User: Which surface of the target, a phenylacetic acid degradation protein from Alphaproteobacteria, does this antibody Fv cover?

Target: MTAEMLEQFNRDTFPQIGHMNLKVEHVDDDSIIISMRTADRHLRPGGTVSGPTMMELADAAMYMLLLAQIGPVALAVTTSLNINFLRKPVPGKMTAKGRLLKLGKALAVGEFGLFSEASDDPVAHVTATYSIPPKRDGA

Starting binder: VH: QVQLQESGPGLVKPSQTLSLTCSFSGFPASKDGPRAGWIRQPSGKGLEWLAYIKVLDNKQYNPSLKSRLTISKDTSKNQVSLKITSVTAADTAVYFCARLHLLFFDYWGQGTLVTVSS VL: DIQMTQSTSSLSASVGDRVTITCRASQRNGGAVAWYQQKPGKAVKLLIYYASNLQSGVPSRFSGSGSGTDYTLTISSLQQEDFATYFCQQMIGGEVTFGQGTKLEIK

Computed backbone of the complex, before any changes:
Amino acid sequence: MTAEMLEQFNRDTFPQIGHMNLKVEHVDDDSIIISMRTADRHLRPGGTVSGPTMMELADAAMYMLLLAQIGPVALAVTTSLNINFLRKPVPGKMTAKGRLLKLGKALAVGEFGLFSEASDDPVAHVTATYSIPPKRDGA
Amino acid sequence: QVQLQESGPGLVKPSQTLSLTCSFSGFPASKDGPRAGWIRQPSGKGLEWLAYIKVLDNKQYNPSLKSRLTISKDTSKNQVSLKITSVTAADTAVYFCARLHLLFFDYWGQGTLVTVSS
Amino acid sequence: DIQMTQSTSSLSASVGDRVTITCRASQRNGGAVAWYQQKPGKAVKLLIYYASNLQSGVPSRFSGSGSGTDYTLTISSLQQEDFATYFCQQMIGGEVTFGQGTKLEIK
């Protein structure tokens, strides 16, 4: 199953997010669903999921979606990430669901909803842009 | 029964443009149209990837041939096409189309021979 | 340069043999490797995707393994219909690369 290989591939190429233990629930030609289980380190005082954790999940989802479409892109970087926090993000399973809006030579743009456990309504909405540096043979 | 079928001219003269079409049948309908790549094989040689086209009109070309290649799709006809300009004898090969699923080609056509000769 | 290398261009083997075909990537590809079978007059067939996943309809005697830059295709008990040419493939940054092919011949 490509989801399990994508999980391992992400851990090997982006170890900074290995602490999240991401699971790929679904991946296809333009969309992805990933999840994590929150731990105490992911929470703010008061026990809700922190904004930085949600941003990190969305960024990982965008990166994994890009890898699933074109393979490794070692020099690809996030150039923009915009997040709107909509509802209280309760701890437990947190899910990012998203899709590509654009996949060009130089840019990839995605859109994501973030969901906490037991709710159909998103707790956050994200747009993200990755820069894909040009490849030059022999450069 | 799923099938990809290449069609092409068979014989092309040097300096002309080679045009190839891949027709998809038996696959579930897709709102974004077909996803395919073109791969060629000169006689007795290995496989050389030329180009692919995916959803959102995502196109990629073999860098060594990029200036001569144009890939496109026609969603209403369920077809993917490739043009190769300024052909030479080095472009003589069997040309395959193959469906691209994520990173890999899961269904291939039978191939069509194109000979570039005076 | 992005490359896949199959250093062995041909192998001779007998029915029933265990056969291993190797492929080396010039850089890490995260296991984004596929194996294909080509027979004269037949469409190319996907055998293995993501290094170790067996494509539907492919006999279980085929298996794939590897990580980093080194990948292998194994046929555990060679059958008459397995004599063919085998190619590895990867995609890195949207660039598709095939190995040169390994022809498996009857001894």
């Amino acid at each position: 199953m490509t989801a399990e290989m994508l999980e391992q591939f992400n851990r090997d190429t982006f170890p900074q997010i290995g602490h999240m233990n991401l699971k790929v629930e679904h991946v296809d030609d333009d969309s992805i669903i990933i999840s994590m289980r929150t731990a105490d380190r992911h929470l703010r005082p008061g026990g809700t999921v922190s904004g930085p954790t949600m941003m990190e999940l969305a960024d990982a989802a965008m990166y994994m979606l890009l890898l699933a479409q074109i393979g490794p892109v070692a020099l690809a970087v996030t150039t923009s990430l915009n997040i709107n926090f909509l509802r209280k993000p309760v701890p437990g399973k947190m899910t990012a669901k998203g899709r590509l809006l654009k996949l060009g030579k130089a840019l990839a743009v995605g859109e994501f909803g973030l969901f906490s456990e037991a709710s159909d309504d998103p707790v956050a909405h994200v747009t993200a842009t990755y820069s894909i540096p040009p490849k030059r043979d022999g450069a | 029964q799923v099938q990809l079928q290449e069609s092409g001219p068979g014989l092309v003269k040097p300096s002309q443009t080679l045009s190839l079409t891949c027709s998809f049948s038996g696959f579930p309908a897709s709102k974004d149209g077909p996803r395919a790549g073109w791969i060629r094989q000169p006689s007795g040689k290995g496989l050389e990837w030329l180009a692919y086209i995916k959803v959102l009109d995502n196109k990629q070309y073999n860098p060594s041939l990029k200036s001569r290649l144009t890939i496109s799709k026609d969603t209403s006809k369920n077809q993917v096409s490739l043009k190769i300009t300024s052909v030479t004898a080095a472009d003589t090969a069997v040309y395959f189309c193959a469906r691209l699923h994520l990173l890999f080609f899961d269904y291939w056509g039978q191939g069509t021979l194109v000979t570039v000769s005076s | 340069d992005i490359q896949m290398t199959q250093s062995t261009s041909s192998l001779s083997a007998s029915v029933g043999d265990r056969v291993t075909i190797t492929c080396r990537a010039s850089q890490r590809n995260g296991g984004a490797v596929a194996w294909y079978q080509q027979k004269p007059g037949k469409a190319v067939k996907l055998l293995i995707y993501y290094a170790s996943n067996l494509q539907s309809g492919v006999p279980s005697r085929f298996s794939g393994s590897g990580s980093g830059t080194d990948y292998t295709l194994t046929i555990s008990s060679l059958q008459q219909e397995d004599f063919a040419t085998y190619f590895c493939q990867q995609m890195i940054g949207g660039e598709v690369t095939f190995g040169q092919g390994t022809k498996l011949e009857i001894k």

Reply: It covers an acidic patch at Asp28 to Asp30, a helix end and loop at Ala68 to Pro72, a strand at Leu100 to Leu103, and Met5. Binder residues are marked VH or VL, and numbering is sequential along each chain. Structures and binding outcomes alike are a model's predictions for each variant's interface, not measurements.

User: Is the VH L103T design predicted to bind more strongly?

Reply: Yes, it appears to, and it becomes the parent. In CDR-H3, VH Leu103 lies along target Ala68 to Gly71, whereas threonine keeps only Ile70. VH His101 gains a hydrogen bond to target Asp29, while VH Lys54 loses one to target Gln69. The smaller side chain may let the loop settle better.

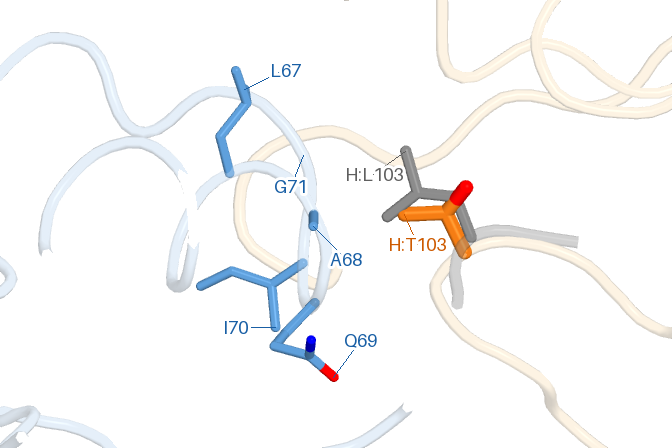
VH L103T beside target Leu67 to Gly71, with the old side chain gray, the new one orange and target residues blue. The close-ups each come from a single predicted structure, whose polar contacts are dashed; the text follows the consensus of the predictions, so the two can differ.

User: Following VL N53M+G94M, how does binding compare with the parent's?

Reply: It is predicted to be far worse. VL Asn53 in CDR-L2 grazes target Met5, and methionine there meets Glu4. VL Met94 in CDR-L3 keeps glycine's backbone hydrogen bond to target Ile70 and adds packing against Ile70, Lys105 and Ile132. These added contacts don't explain the decline.

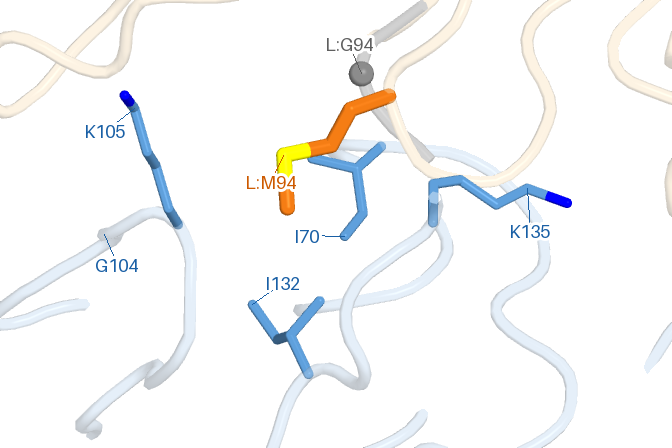
VL G94M with target Ile70, Lys105 and Ile132.

User: Is VH H101Y + VL M91F favourable or unfavourable for binding?

Reply: Strongly unfavourable, in the prediction. In the parent, VH His101 bonds to target Asp29 and VL Met91 rests on target Ile70. The design with both aromatic replacements cannot be placed reliably, so its contacts are unknown.

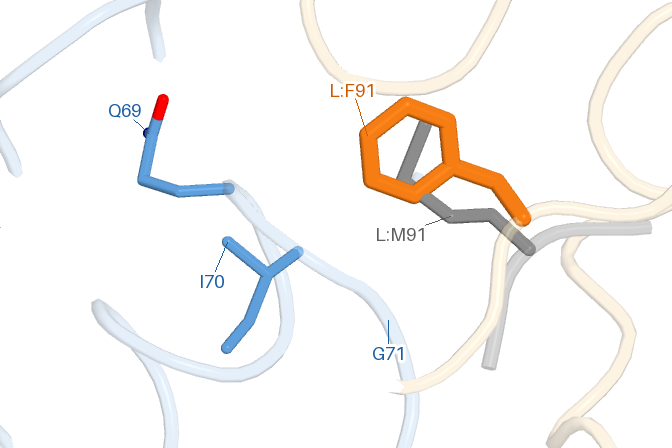
VL M91F with target Gln69, Ile70 and Gly71.

User: What would you expect VH Y52R + VL Y50W to do to binding strength, if anything?

Reply: Probably strengthen it, according to the model, so this becomes the parent. VL Tyr50 contacts target Met5, and the broader tryptophan also reaches Val27 and Ala68. VH position 52 only skims target Ile70 either way, but nearby VH Lys54 gains a salt bridge to target Asp29, plus hydrogen bonding and packing with Gln69. Better cover of a hydrophobic patch may help, though neither change is tested alone.

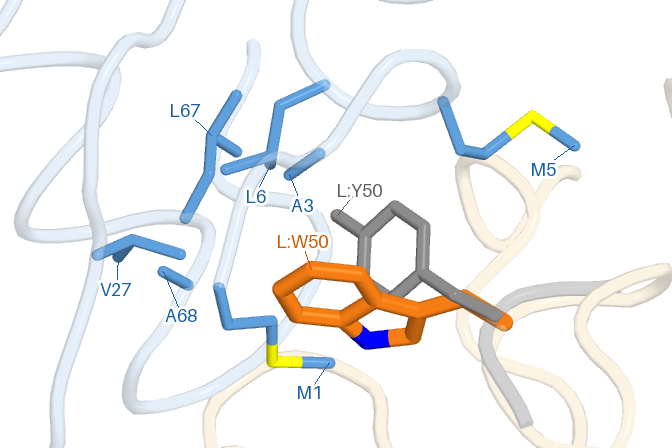
VL Y50W with target Met5, Val27 and Ala68.

User: Suppose VH L102H were present. Would this be a poorer binder?

Reply: Yes, a far poorer one is predicted. VH Leu102 nestles among target Met1, Val27, Asp28 and Ala68, its backbone bonding to Asp29. Histidine hardly engages them, and VH Lys54 and VH His101 lose their links to Asp29. This largely nonpolar site seems ill suited to a polar ring.

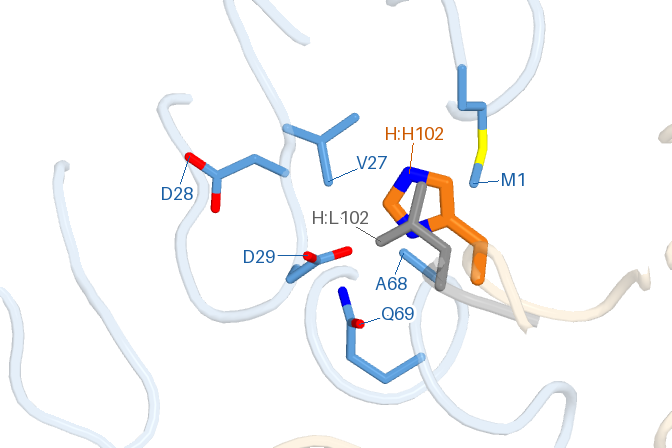
VH L102H with target Met1, Val27, Asp28 and Ala68.

User: With VH H101N, what outcome would you anticipate?

Reply: A decline in predicted binding. VH His101 hydrogen-bonds to target Asp29, whereas asparagine only brushes it, perhaps for lack of reach. VL Trp50 also loses target Ala68.

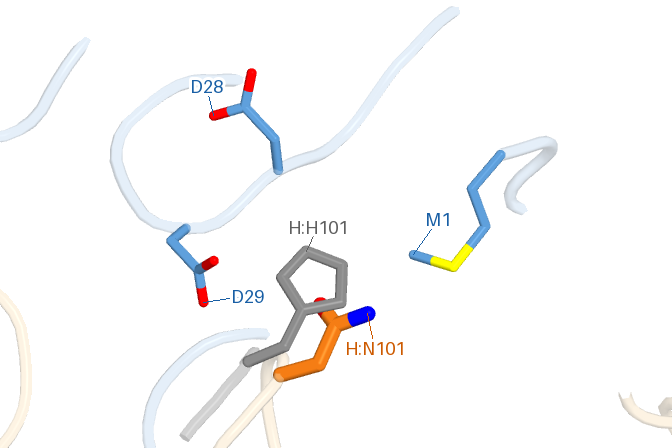
VH H101N with target Met1, Asp28 and Asp29.

User: Is VH N58Y + VL G93L predicted to bind more strongly?

Reply: No, it appears to bind much more weakly. VH Asn58 in CDR-H2 bonds to the backbone of target Leu103, and tyrosine trades that bond for wider packing on target Ile70 and Leu103 to Lys105. VL Leu93 keeps glycine's backbone bond to target Ile70, adds one to Pro72 and meets Val73 and Lys135. The lost bond or the added bulk could be responsible.

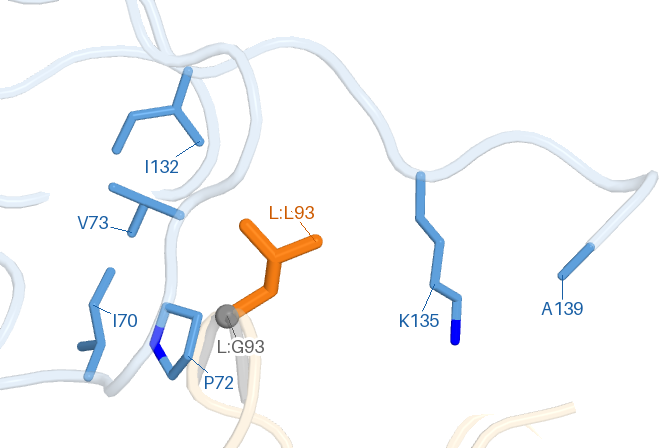
VL G93L with target Ile70, Pro72, Val73 and Lys135.

User: Following VH K54H, how does the design compare with the parent?

Reply: It is predicted to bind comparably, and the parent keeps lysine. Histidine replaces the salt bridge to target Asp29 with a hydrogen bond to its backbone, still bonds to Gln69, and packs against target Leu103. The new contacts may offset the old.

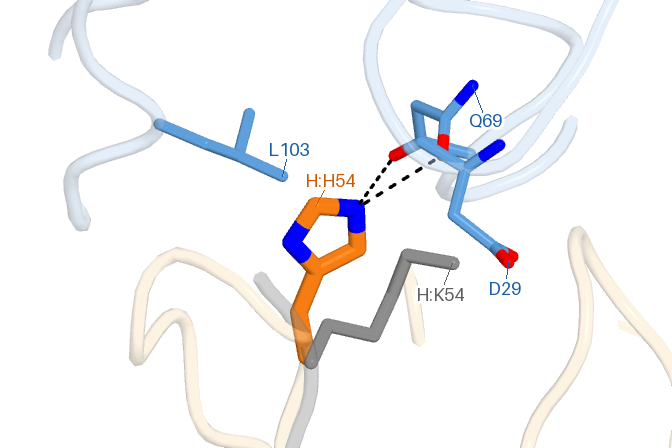
VH K54H with target Asp29, Gln69 and Leu103.

User: Is VH R35N + VL R28W favourable or unfavourable?

Reply: Unfavourable, as modelled. VH Arg35 in CDR-H1 forms a salt bridge with target Asp29, which neutral asparagine scarcely reaches. In CDR-L1, VL Trp28 leans on target Pro72, which arginine only grazes. Losing the charge pair is a plausible cause, though it isn't isolated.

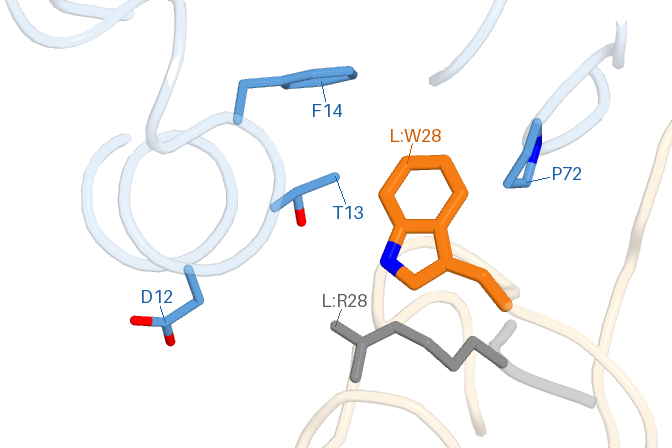
VL R28W with target Asp12 and Pro72.

User: What would you expect VL M91V+G93V to do to binding?

Reply: The prediction is to weaken it greatly. The parent holds target Ile70 through the VL Met91 side chain and the VL Gly93 backbone. Branched valines might distort this loop, but there is no dependable pose to check.

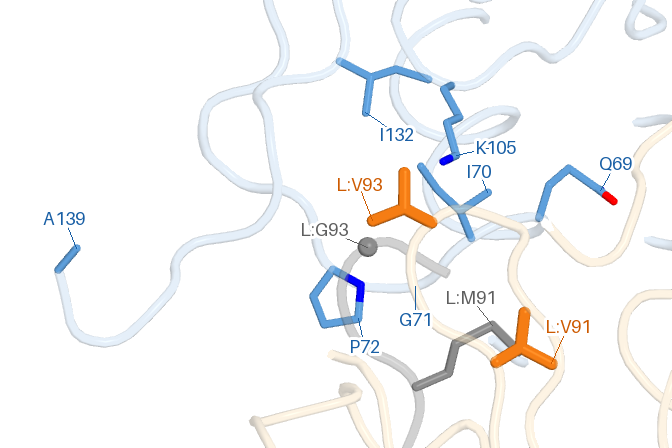
VL M91V+G93V with target Gln69 to Pro72.

User: Suppose VH H101Y were present alone. Would the binder be poorer?

Reply: Yes, it is expected to be. Tyrosine lies against target Asp29 without histidine's hydrogen bond, and VH Leu102 and VL Trp50 both lose target Val27. Since asparagine also loses that bond and fares worse, histidine's geometry seems to matter.

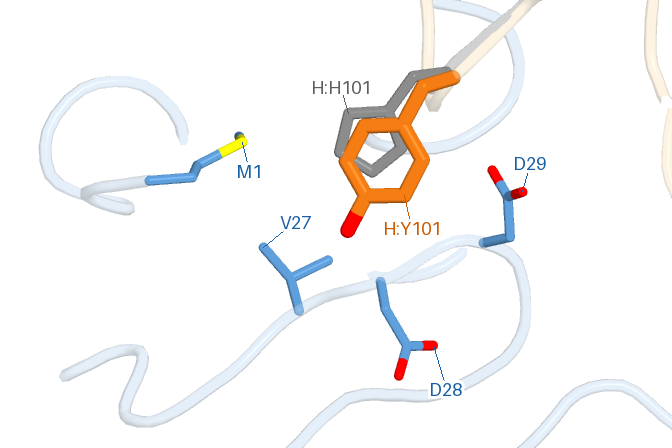
VH H101Y with target Val27, Asp28 and Asp29.

User: What outcome would you anticipate from VH R35K + VL M91F?

Reply: A large decline in computed binding. VH Lys35 preserves the salt bridge to target Asp29, and VL Phe91 touches target Gly71 as well as Ile70. However, VH Lys54 and VH Leu102 lose their bonds to Asp29. Both designs containing VL M91F fare badly, which casts suspicion on it without isolating it.

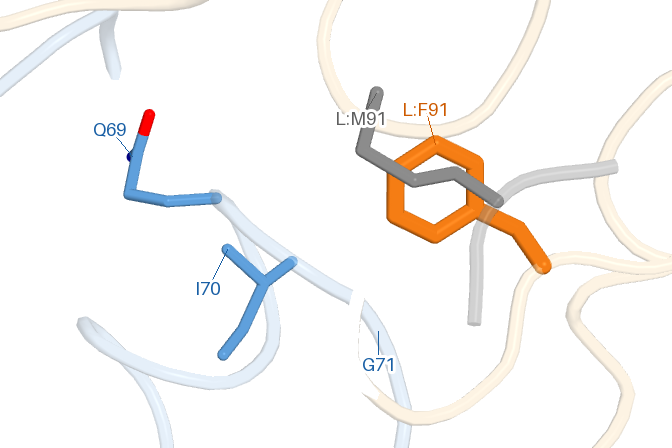
VL M91F beside target Gln69 to Gly71.

User: Is VH V55E predicted to bind more strongly?

Reply: No, far more weakly by the model's estimate, with no trustworthy pose. VH Val55 sits against target Asp29 and Asp30, so a glutamate there probably meets charge repulsion.

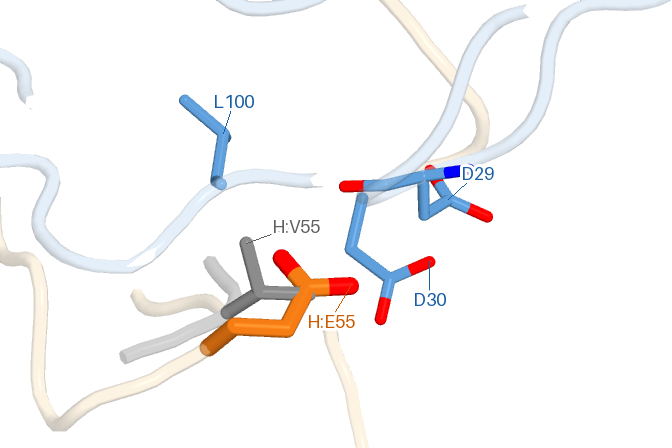
VH V55E laid onto the parent's pose, with target Asp29, Asp30 and Leu100.

User: Following VH F104I + VL N29E, how does binding compare?

Reply: It is predicted to be much worse than the parent's. VH Phe104 grazes target Met1, while isoleucine makes no lasting contact. VL position 29 stays marginal near target Pro72, now also brushing Phe9. VL Trp50 loses target Val27 and Ala68 and gains Thr2, so the harm may be indirect.

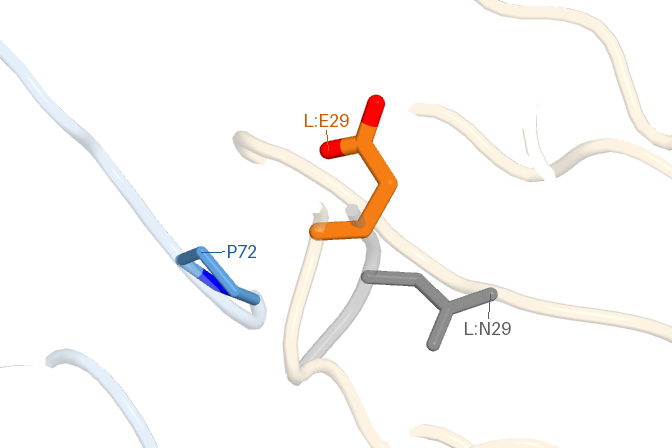
VL N29E with target Pro72.

User: Is VL N29W favourable or unfavourable?

Reply: Neither; it looks neutral in the prediction, and the parent stays. Tryptophan rests on target Pro72, which asparagine only skims, but VH Val55 loses target Asp30 and VH Leu102 loses target Val27. These effects may cancel.

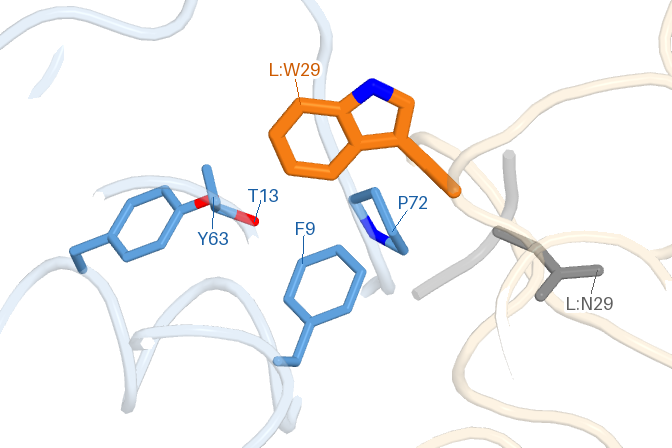
VL N29W with target Phe9, Thr13, Tyr63 and Pro72.

User: What would you expect VH L102F to do to binding?

Reply: Probably weaken it sharply, the model suggests. Phenylalanine retains target Val27, Asp28 and Ala68 but loses Met1 and the backbone bond to Asp29. VH Lys54 and VH His101 lose their Asp29 bonds too, just as with VH L102H. Leucine's shape therefore seems to count, beyond its hydrophobicity.

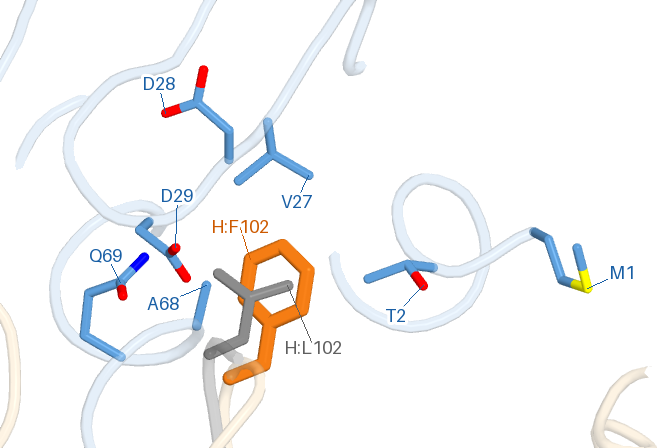
VH L102F with target Met1, Val27, Asp29 and Ala68.

User: Which design is best overall?

Reply: The one carrying VH Y52R + VH L103T + VL Y50W. It is predicted to bind far better than the start, with a confidently modelled interface.

Final binder: VH: QVQLQESGPGLVKPSQTLSLTCSFSGFPASKDGPRAGWIRQPSGKGLEWLARIKVLDNKQYNPSLKSRLTISKDTSKNQVSLKITSVTAADTAVYFCARLHLTFFDYWGQGTLVTVSS VL: DIQMTQSTSSLSASVGDRVTITCRASQRNGGAVAWYQQKPGKAVKLLIYWASNLQSGVPSRFSGSGSGTDYTLTISSLQQEDFATYFCQQMIGGEVTFGQGTKLEIK

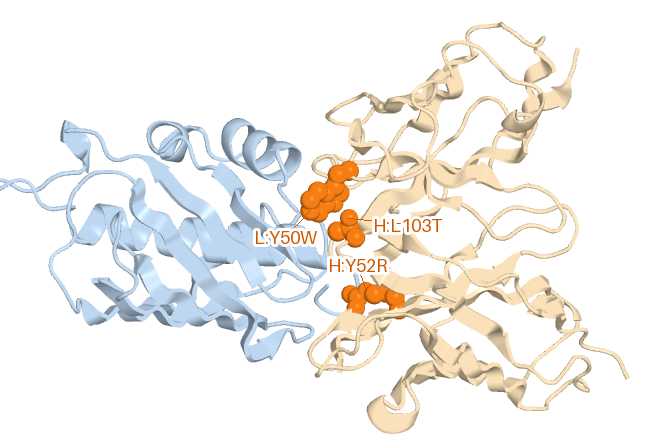
The whole final complex, target pale blue and binder pale orange, with side chains that differ from the start as orange spheres.

User: What does this target want from a binder?

Reply: The predictions favour positive charges and hydrogen bond donors around target Asp29: VH Arg35, VH His101, the VH Leu102 backbone, and lysine or histidine at VH position 54. For the hydrophobic patch of target Met1, Met5, Val27 and Ala68, they favour VH Leu102 and VL Trp50, the latter tested only alongside VH Arg52. Target Ile70 is held by a small VH Thr103, a flexible VL Met91 and the backbones of VL Gly93 and Gly94, while VH Leu56 and Asn58 cover the target strand.

They disfavour an acid at VH position 55, rings at VH position 102, and asparagine or tyrosine at VH position 101. Designs altering VL positions 91, 93 or 94 all fare much worse, though always with paired changes. Extra packing at the rim, near target Pro72, brings no predicted gain.